The target was PTS cellobiose transporter subunit IIA: MNYQDKILKVIIHAGNAKSHIYEALHCAKKGDFKKCDEYMESANEEILEAQKIQTSLINKDAEGKNVEISMLLIHSQDHLMTCLSERNLVKEIIDLRKELKLNK

The starting antibody Fv, with its heavy chain (HC) and light chain (LC) each numbered sequentially, was: VH: EVQLVQSGAEVKKPGASVKVSCKASGYNLLDYIMHWVRQAPGQGLEWIGYIDAKIDMTTYRRKFQGRVTMTADTSTSTVYMELSSLRSEDTAVYYCARDLLASLSGALDYWGQGTLVTVSS VL: DVQVTQSPSSLSASVGDRVTITCRSSQSVQDSDGDNYLSWYLHKPGKAPQLLIYEVSKRASGVPDRFSGSGSGTDFTLTISSLQPEDFATYYCQQSDKGRLTFGQGTKVEIK

Folding the sequences together gives this model.
Amino acid sequence: MNYQDKILKVIIHAGNAKSHIYEALHCAKKGDFKKCDEYMESANEEILEAQKIQTSLINKDAEGKNVEISMLLIHSQDHLMTCLSERNLVKEIIDLRKELKLNK
Amino acid sequence: EVQLVQSGAEVKKPGASVKVSCKASGYNLLDYIMHWVRQAPGQGLEWIGYIDAKIDMTTYRRKFQGRVTMTADTSTSTVYMELSSLRSEDTAVYYCARDLLASLSGALDYWGQGTLVTVSS
Amino acid sequence: DVQVTQSPSSLSASVGDRVTITCRSSQSVQDSDGDNYLSWYLHKPGKAPQLLIYEVSKRASGVPDRFSGSGSGTDFTLTISSLQPEDFATYYCQQSDKGRLTFGQGTKVEIK
Repeated sequence: MNYQDKILKVIIHAGNAKSHIYEALHCAKKGDFKKCDEYMESANEEILEAQKIQTSLINKDAEGKNVEISMLLIHSQDHLMTCLSERNLVKEIIDLRKELKLNK
Repeated sequence: EVQLVQSGAEVKKPGASVKVSCKASGYNLLDYIMHWVRQAPGQGLEWIGYIDAKIDMTTYRRKFQGRVTMTADTSTSTVYMELSSLRSEDTAVYYCARDLLASLSGALDYWGQGTLVTVSS
Repeated sequence: DVQVTQSPSSLSASVGDRVTITCRSSQSVQDSDGDNYLSWYLHKPGKAPQLLIYEVSKRASGVPDRFSGSGSGTDFTLTISSLQPEDFATYYCQQSDKGRLTFGQGTKVEIK
């Protein structure tokens, strides 16, 4: 897989993960925590694919090869980092909704 | 030298919980995914799940969902697996195992020595 | 649900024999990059499993040349070209699908 294909795949996987994260939140709002957990699991799978590709890009840079920094590469990292940040916050919101169900 | 050292054998009653530890040395725990695998007497290997300690992300085999929790303590380089609501069929040797590549390749290159968990009345 | 089936479930062999174990997956083990995540392990009672082969055909560090892996798609083979006394063990194939692992049921290789 060439360099630009890897960058585009990171963007795709991060986007898919983000979509799953917000589907999970939607399910949590309805009280359907089984579906919520299923969507969060799907998001985890997409994040791991993105991390796998990111790790391969990092390893090539460490080998002393010319890794061209491009706006597309920077954009792919923005997608992955915002996805991870949103995942962590949505997980906290889901946990809060679960706790509120139990305390009522 | 990479080593995974697990906690000692445990005997539990049905309905109890067990927490098995796996201390990693010779590498940075944050750089590799850790899997848990068990083997019941006379049975094959059974995957339980994994933890990515870097982002505190876990995935469990569906049959264990709701009964298993994996956590990591990066300050001690230790991963934990807790299995609750124990049944006699949970009697097994439990292994932690490191994923070969820093990414999720699924090849398990280093294994802990195993922890026997016995569930009996 | 991915299913992984090994054949045979057991076999008897003598030192020096060529041993072949097959592994069949219900789904292709190829990921989105075209990589195949199928591994083989050796497991002896009282010891942790030992990785022999990863990515279908790559030998893990320290694994003797007599162990080789091959296959593609859904059908894979572990071959031991000349069985040694230390090779009597149970062998497992293992597929990885998006981080989820599935082991075959195992193949016990016994001394004849």

Every structure and outcome here came from a computer prediction of the interface, and none was confirmed by experiment.

## Mutant 1: Three loops at once

HC D56G and L104V, together with LC S32T and Y37W, ranked worse than the starting design, which remained the running best. Neither antibody could be placed reliably on the target, so no contact could explain the drop.

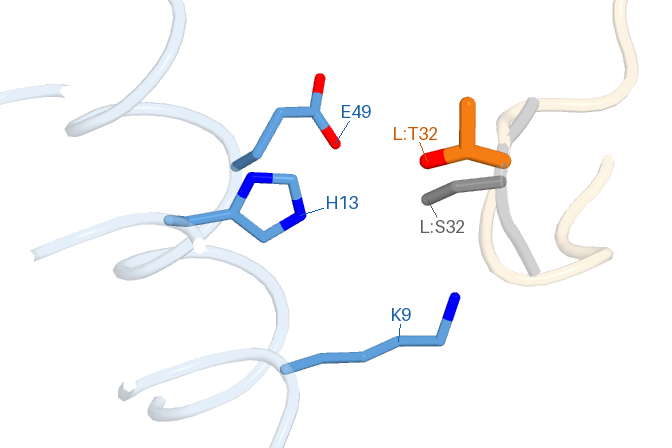
LC S32T is shown with target K9, H13 and E49, with the old side chain in gray, the new one in orange and target residues in blue. Only one of the repeated predictions is pictured each time, with dashes for its possible hydrogen bonds; the text counts only contacts that most of the models share.

## Mutant 2: Moving charges

Combining HC T59D with LC S32R, D33L and R100G was predicted to diminish binding. Each edit added or removed a charge, and the binding mode stayed uncertain.

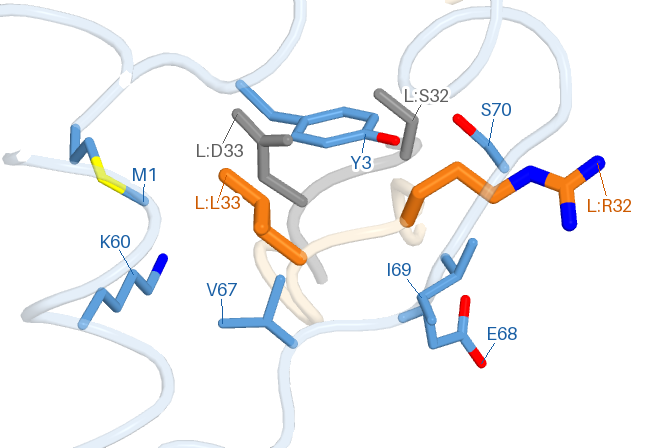
LC S32R and D33L appear with target M1, Y3, K60, V67, E68, I69 and S70, with the old binder overlaid on the new pose.

## Mutant 3: Smaller HC side chains

A mutant carrying HC I33A and M57V plus LC D31E and R100Y underperformed in silico. It trimmed two hydrophobic side chains, but there was no dependable structure to show whether that mattered.

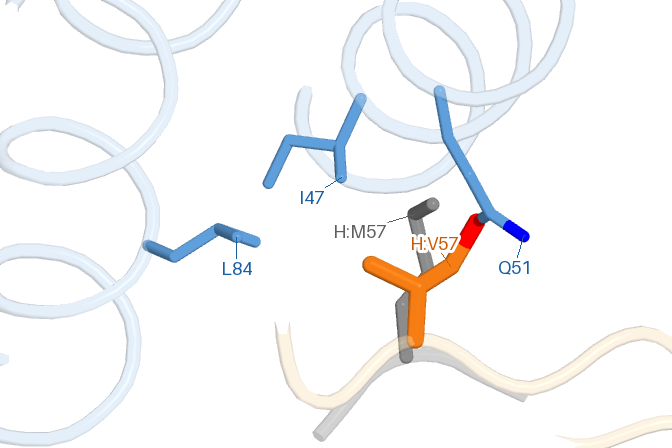
HC M57V is drawn with target I47, Q51 and L84, with the old binder superimposed on the new pose.

## Mutant 4: Valine and tyrosine

With HC I55V and S103Y, predicted binding was essentially unchanged. Shortening one side chain in CDR-H2 and enlarging another in CDR-H3 left the docking unresolved, and neither edit was kept.

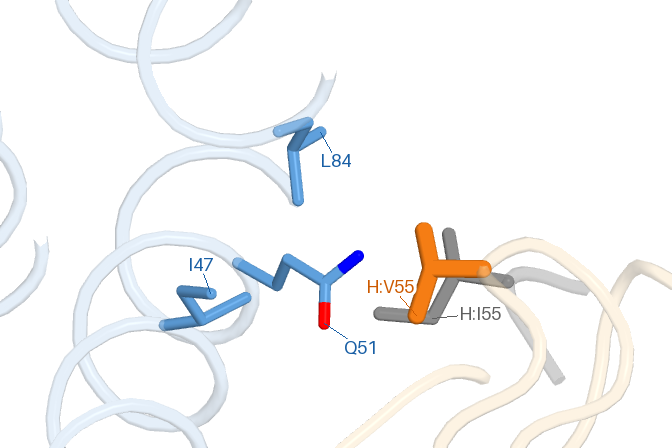
HC I55V is shown with target I47, Q51 and L84.

## Mutant 5: Aromatics in CDR-L3

LC K98Y and R100Y were expected to hurt binding. Two positive charges gave way to aromatic rings, with no trustworthy contacts to account for the result.

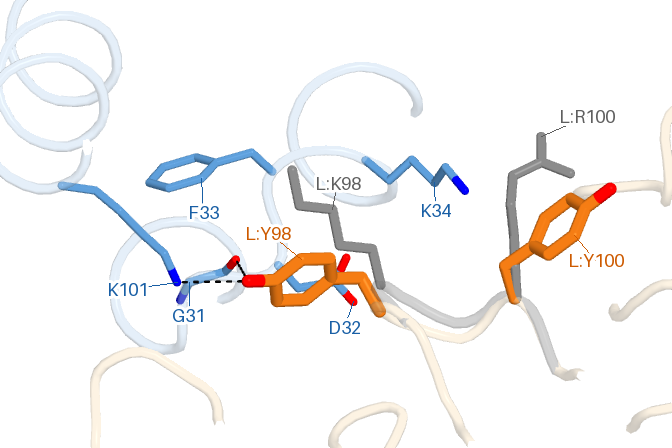
LC K98Y and R100Y appear with target G31, D32, F33, K34 and K101, with the old binder overlaid on the new pose.

## Mutant 6: A CDR-H2 pair

Pairing HC Y50V with I55D ranked worse than the running best. The loop lost an aromatic ring and gained an acid, and its position on the target remained unclear.

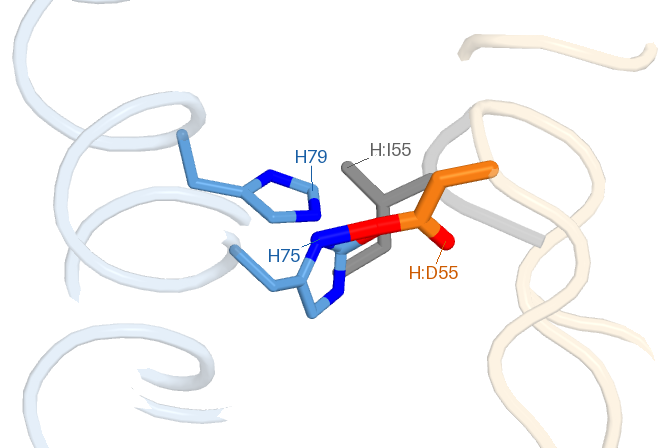
HC I55D is drawn with target H75 and H79, with the old binder aligned to the new pose.

## Mutant 7: Two small polar residues

HC I55T and LC Y37D ranked about level with the running best. This time, however, a defined interface emerged. HC T55 made a backbone hydrogen bond to target R87, and the new acid, LC D37, formed a salt bridge with target K52. These plausible contacts brought no clear gain, and the edits were dropped.

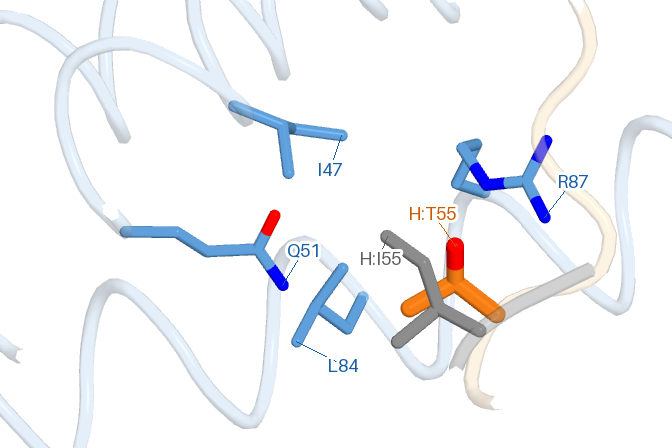
HC I55T is shown with target I47, Q51, L84 and R87.

## Mutant 8: Trading acids and hydrophobes

HC M57D, T58V and L104F, along with LC D31L, reduced predicted binding. An acid entered CDR-H2 while another left CDR-L1, but the modelled complex was too uncertain to reveal a cause.

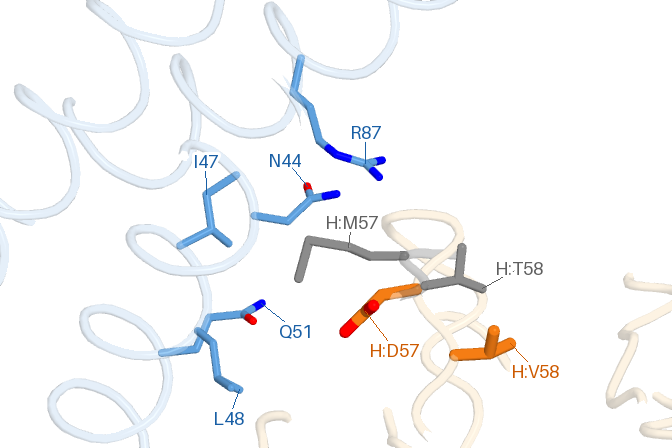
HC M57D and T58V appear with target N44, I47, L48, Q51 and R87.

## Mutant 9: Neighboring rings

The HC D56W and M57H mutant underperformed in silico. With two rings side by side in CDR-H2, the antibody still had no settled placement to interpret.

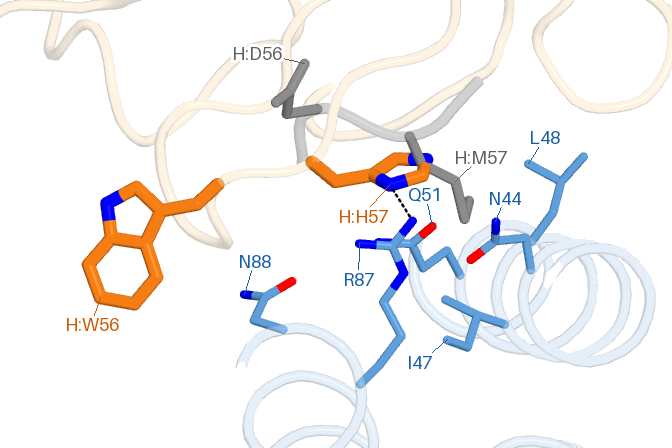
HC M57H and D56W are drawn with target N44, I47, L48, Q51, R87 and N88.

## Mutant 10: Edits in four loops

Together, HC I33L and D52A and LC Y37A and R100Y were predicted to diminish binding. The structure was again too doubtful to say why.

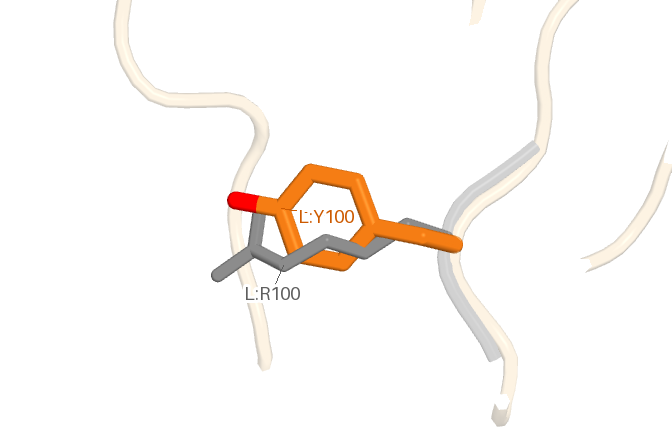
LC R100Y is shown with the old binder overlaid on the new pose and no target residue near enough to draw.

## Mutant 11: Three tyrosines and a glutamine

HC M57Y, T59Y and S103Q plus LC S32Y ranked worse, leaving the starting design as the running best. Tyrosine is common in antibody interfaces, but these additions produced no convincing binding mode.

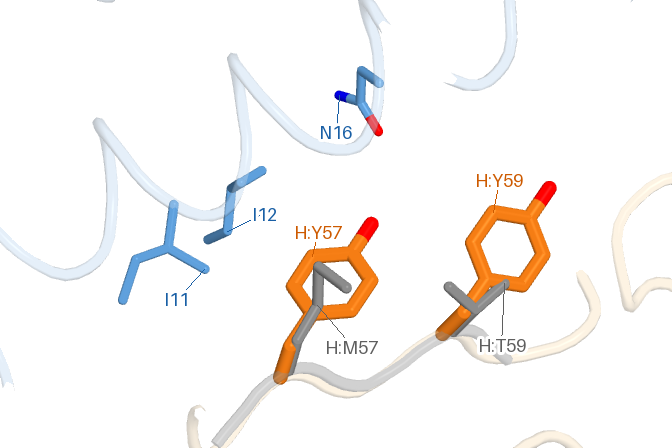
HC M57Y and T59Y appear with target I11, I12 and N16, with the old binder superimposed on the new pose.

## Mutant 12: Both CDR3 loops

HC L104Y and LC D97Y were predicted to boost binding greatly, and this mutant became the running best. The antibody now took a well-defined position, with HC Y104 resting against target L48. An aromatic face is a good partner for leucine and may have helped anchor CDR-H3.

LC Y97 made no consistent contact with the target, though it could have acted indirectly by shaping its loop or removing a negative charge. Because the edits arrived together, neither could take sole credit.

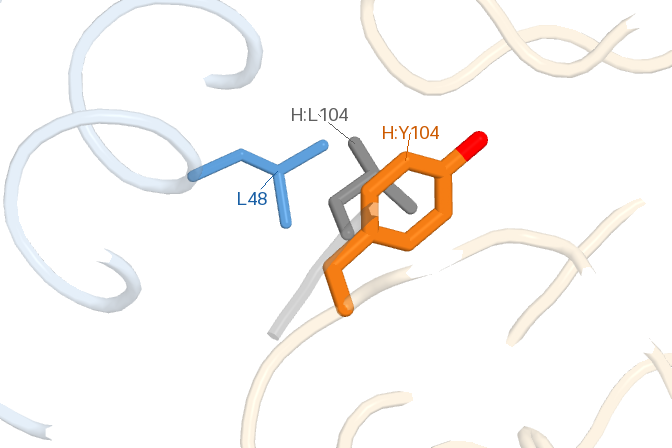
HC L104Y is shown with target L48.

## Mutant 13: Leucine and tyrosine

Adding HC M57L and LC K98Y sharply reduced predicted binding. In the running best, HC M57 lay against target N44, I47, L48 and R87, while LC K98 touched target E45. The mutant no longer docked reliably. Branched leucine may have fitted poorly where flexible methionine had reached, or removing a positive charge beside a glutamate may have been costly.

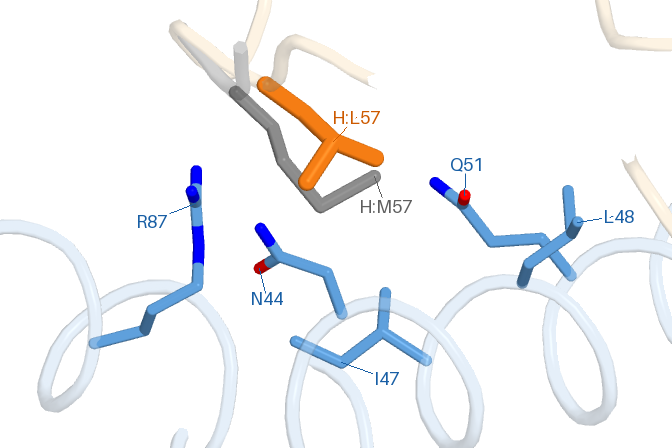
HC M57L is drawn with target N44, I47, L48, Q51 and R87.

## Mutant 14: One HC edit, three LC edits

HC T58S with LC D33L, Y37I and K98R outperformed the running best in silico, and all four edits were carried forward.

LC D33 had formed a salt bridge with target K9. Leucine gave that up and nestled against target M1, K6, K52, I53 and S56, where methionine, isoleucine and the lysines' carbon chains offered nonpolar surface. LC R98 kept the contact with target E45 and added salt bridges to E45 and E46, a pairing suited to arginine's broad charged tip. LC I37 only grazed target K52, to which the tyrosine had hydrogen bonded. HC S58 preserved a backbone hydrogen bond to target N44.

Elsewhere, HC D56 gained a salt bridge with target K91, and LC S32 gained hydrogen bonds to target H13 and, through the backbone, E49. LC D35 lost its salt bridge with target K52. The gains apparently outweighed the losses, though no edit was isolated. LC D33L had also appeared in mutant 2, so any benefit from it probably depended on the surrounding sequence.

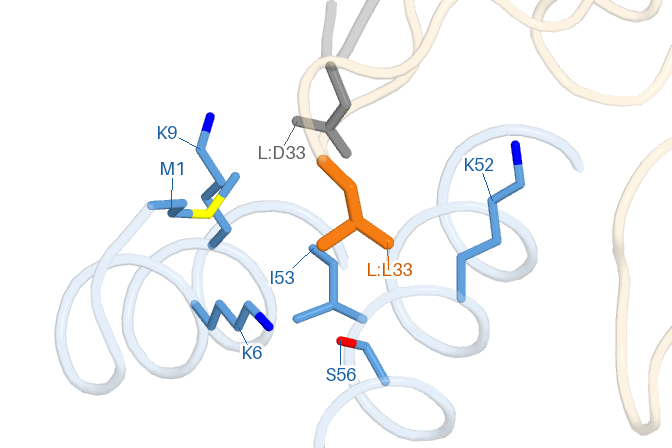
LC D33L appears with target M1, K6, K9, K52, I53 and S56.

## Mutant 15: Four original residues

The reversions HC Y104L and LC L33D, I37Y and R98K ranked far worse than the running best. They removed the ring on target L48, the leucine beside target M1 and I53, and the arginine bridging target E45 and E46, and the placement became uncertain again. The surviving edits, HC T58S and LC D97Y, were evidently not enough to hold it.

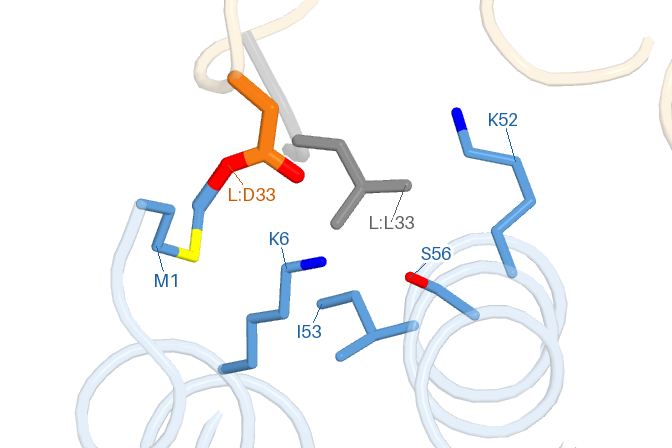
LC L33D is shown with target M1, K6, K52, I53 and S56.

## Mutant 16: Mostly CDR-H3

HC I55L, D99E, Y104L and G106R were expected to hurt binding severely. HC L55 retained the contact with target L84 and the backbone hydrogen bond to R87, and also reached Q51. HC E99 formed a salt bridge with target K52, where the shorter aspartate had lacked a stable target partner.

However, HC L104 leaned on target K52 instead of L48. HC R106, replacing a glycine with no lasting contact, touched target L48 but brought its positive charge close to K52. The hydrogen bond from HC T59 to target N44 vanished, as did the packing of HC S103 on target T55 and of LC R98 on target E45. Charge repulsion and the missing ring were plausible causes, but could not be separated.

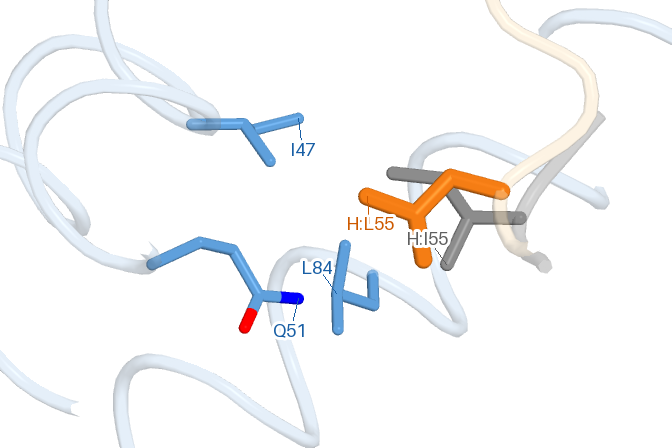
HC I55L is drawn with target I47, Q51 and L84.

## Mutant 17: Aromatic swaps

With HC Y50F, S58T and Y104F plus LC L33Y, predicted binding was greatly reduced. Both phenylalanines still met target L48, so the contacts showed no obvious cost from losing the hydroxyls. LC Y33 kept target M1 and I53 but lost K6, K52 and S56, and neighboring LC S32 lost its hydrogen bond to target H13 and its backbone bond to E49. The larger ring may have displaced CDR-L1.

HC T58 now only brushed target N44, and HC T59 lost its hydrogen bond to that residue. Threonine at HC 58 had made the backbone bond in mutant 12, so the disruption probably reflected the combination of edits.

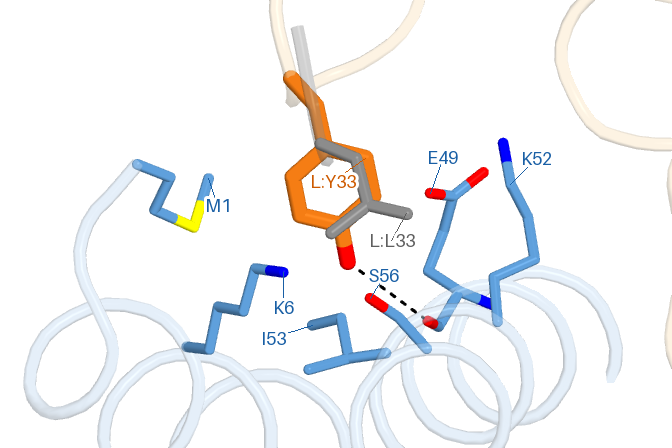
LC L33Y appears with target M1, K6, E49, K52, I53 and S56.

## What the predictions favored

The best design overall was mutant 14, which ranked far better than the start. It carried HC T58S and L104Y with LC D33L, Y37I, D97Y and K98R: VH: EVQLVQSGAEVKKPGASVKVSCKASGYNLLDYIMHWVRQAPGQGLEWIGYIDAKIDMSTYRRKFQGRVTMTADTSTSTVYMELSSLRSEDTAVYYCARDLLASYSGALDYWGQGTLVTVSS VL: DVQVTQSPSSLSASVGDRVTITCRSSQSVQDSLGDNILSWYLHKPGKAPQLLIYEVSKRASGVPDRFSGSGSGTDFTLTISSLQPEDFATYYCQQSYRGRLTFGQGTKVEIK

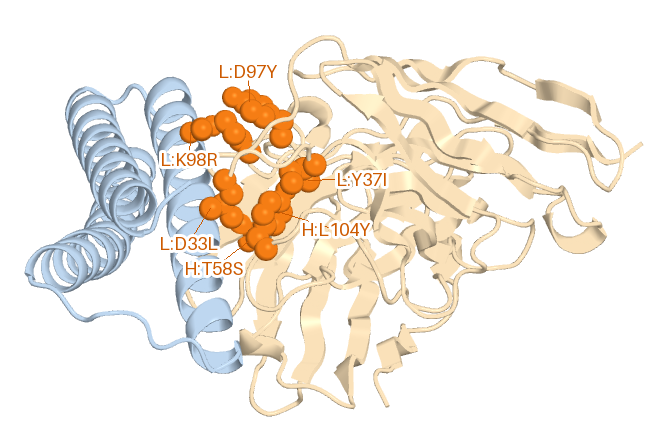
The whole final complex is shown with the target in pale blue, the binder in pale orange and the side chains that differ from the start as orange spheres.

On this largely helical site, the predictions favored covering two nonpolar patches. Around target L48, that meant aromatic rings at HC 50 and 104 and a flexible methionine at HC 57, with HC I55 reaching target L84. Around target M1 and I53, it meant a medium-sized aliphatic residue such as leucine at LC 33.

The favored design also matched the surrounding charges, with arginines at LC 98 and 100 for the target's acidic E41, E45 and E46, and aspartates at LC 31 and HC 56 for target K52 and K91, respectively. Small polar residues supplied hydrogen bonds: HC S58 and T59 to target N44, HC S103 to target T55, and LC S32 to target H13 and E49.

Since every mutant combined edits, single-position preferences remained inferences. With that limit, the predictions argued against losing HC Y104 or M57, placing a positive charge near target K52, removing the positive charge at LC 98, or putting a bulky ring at LC 33.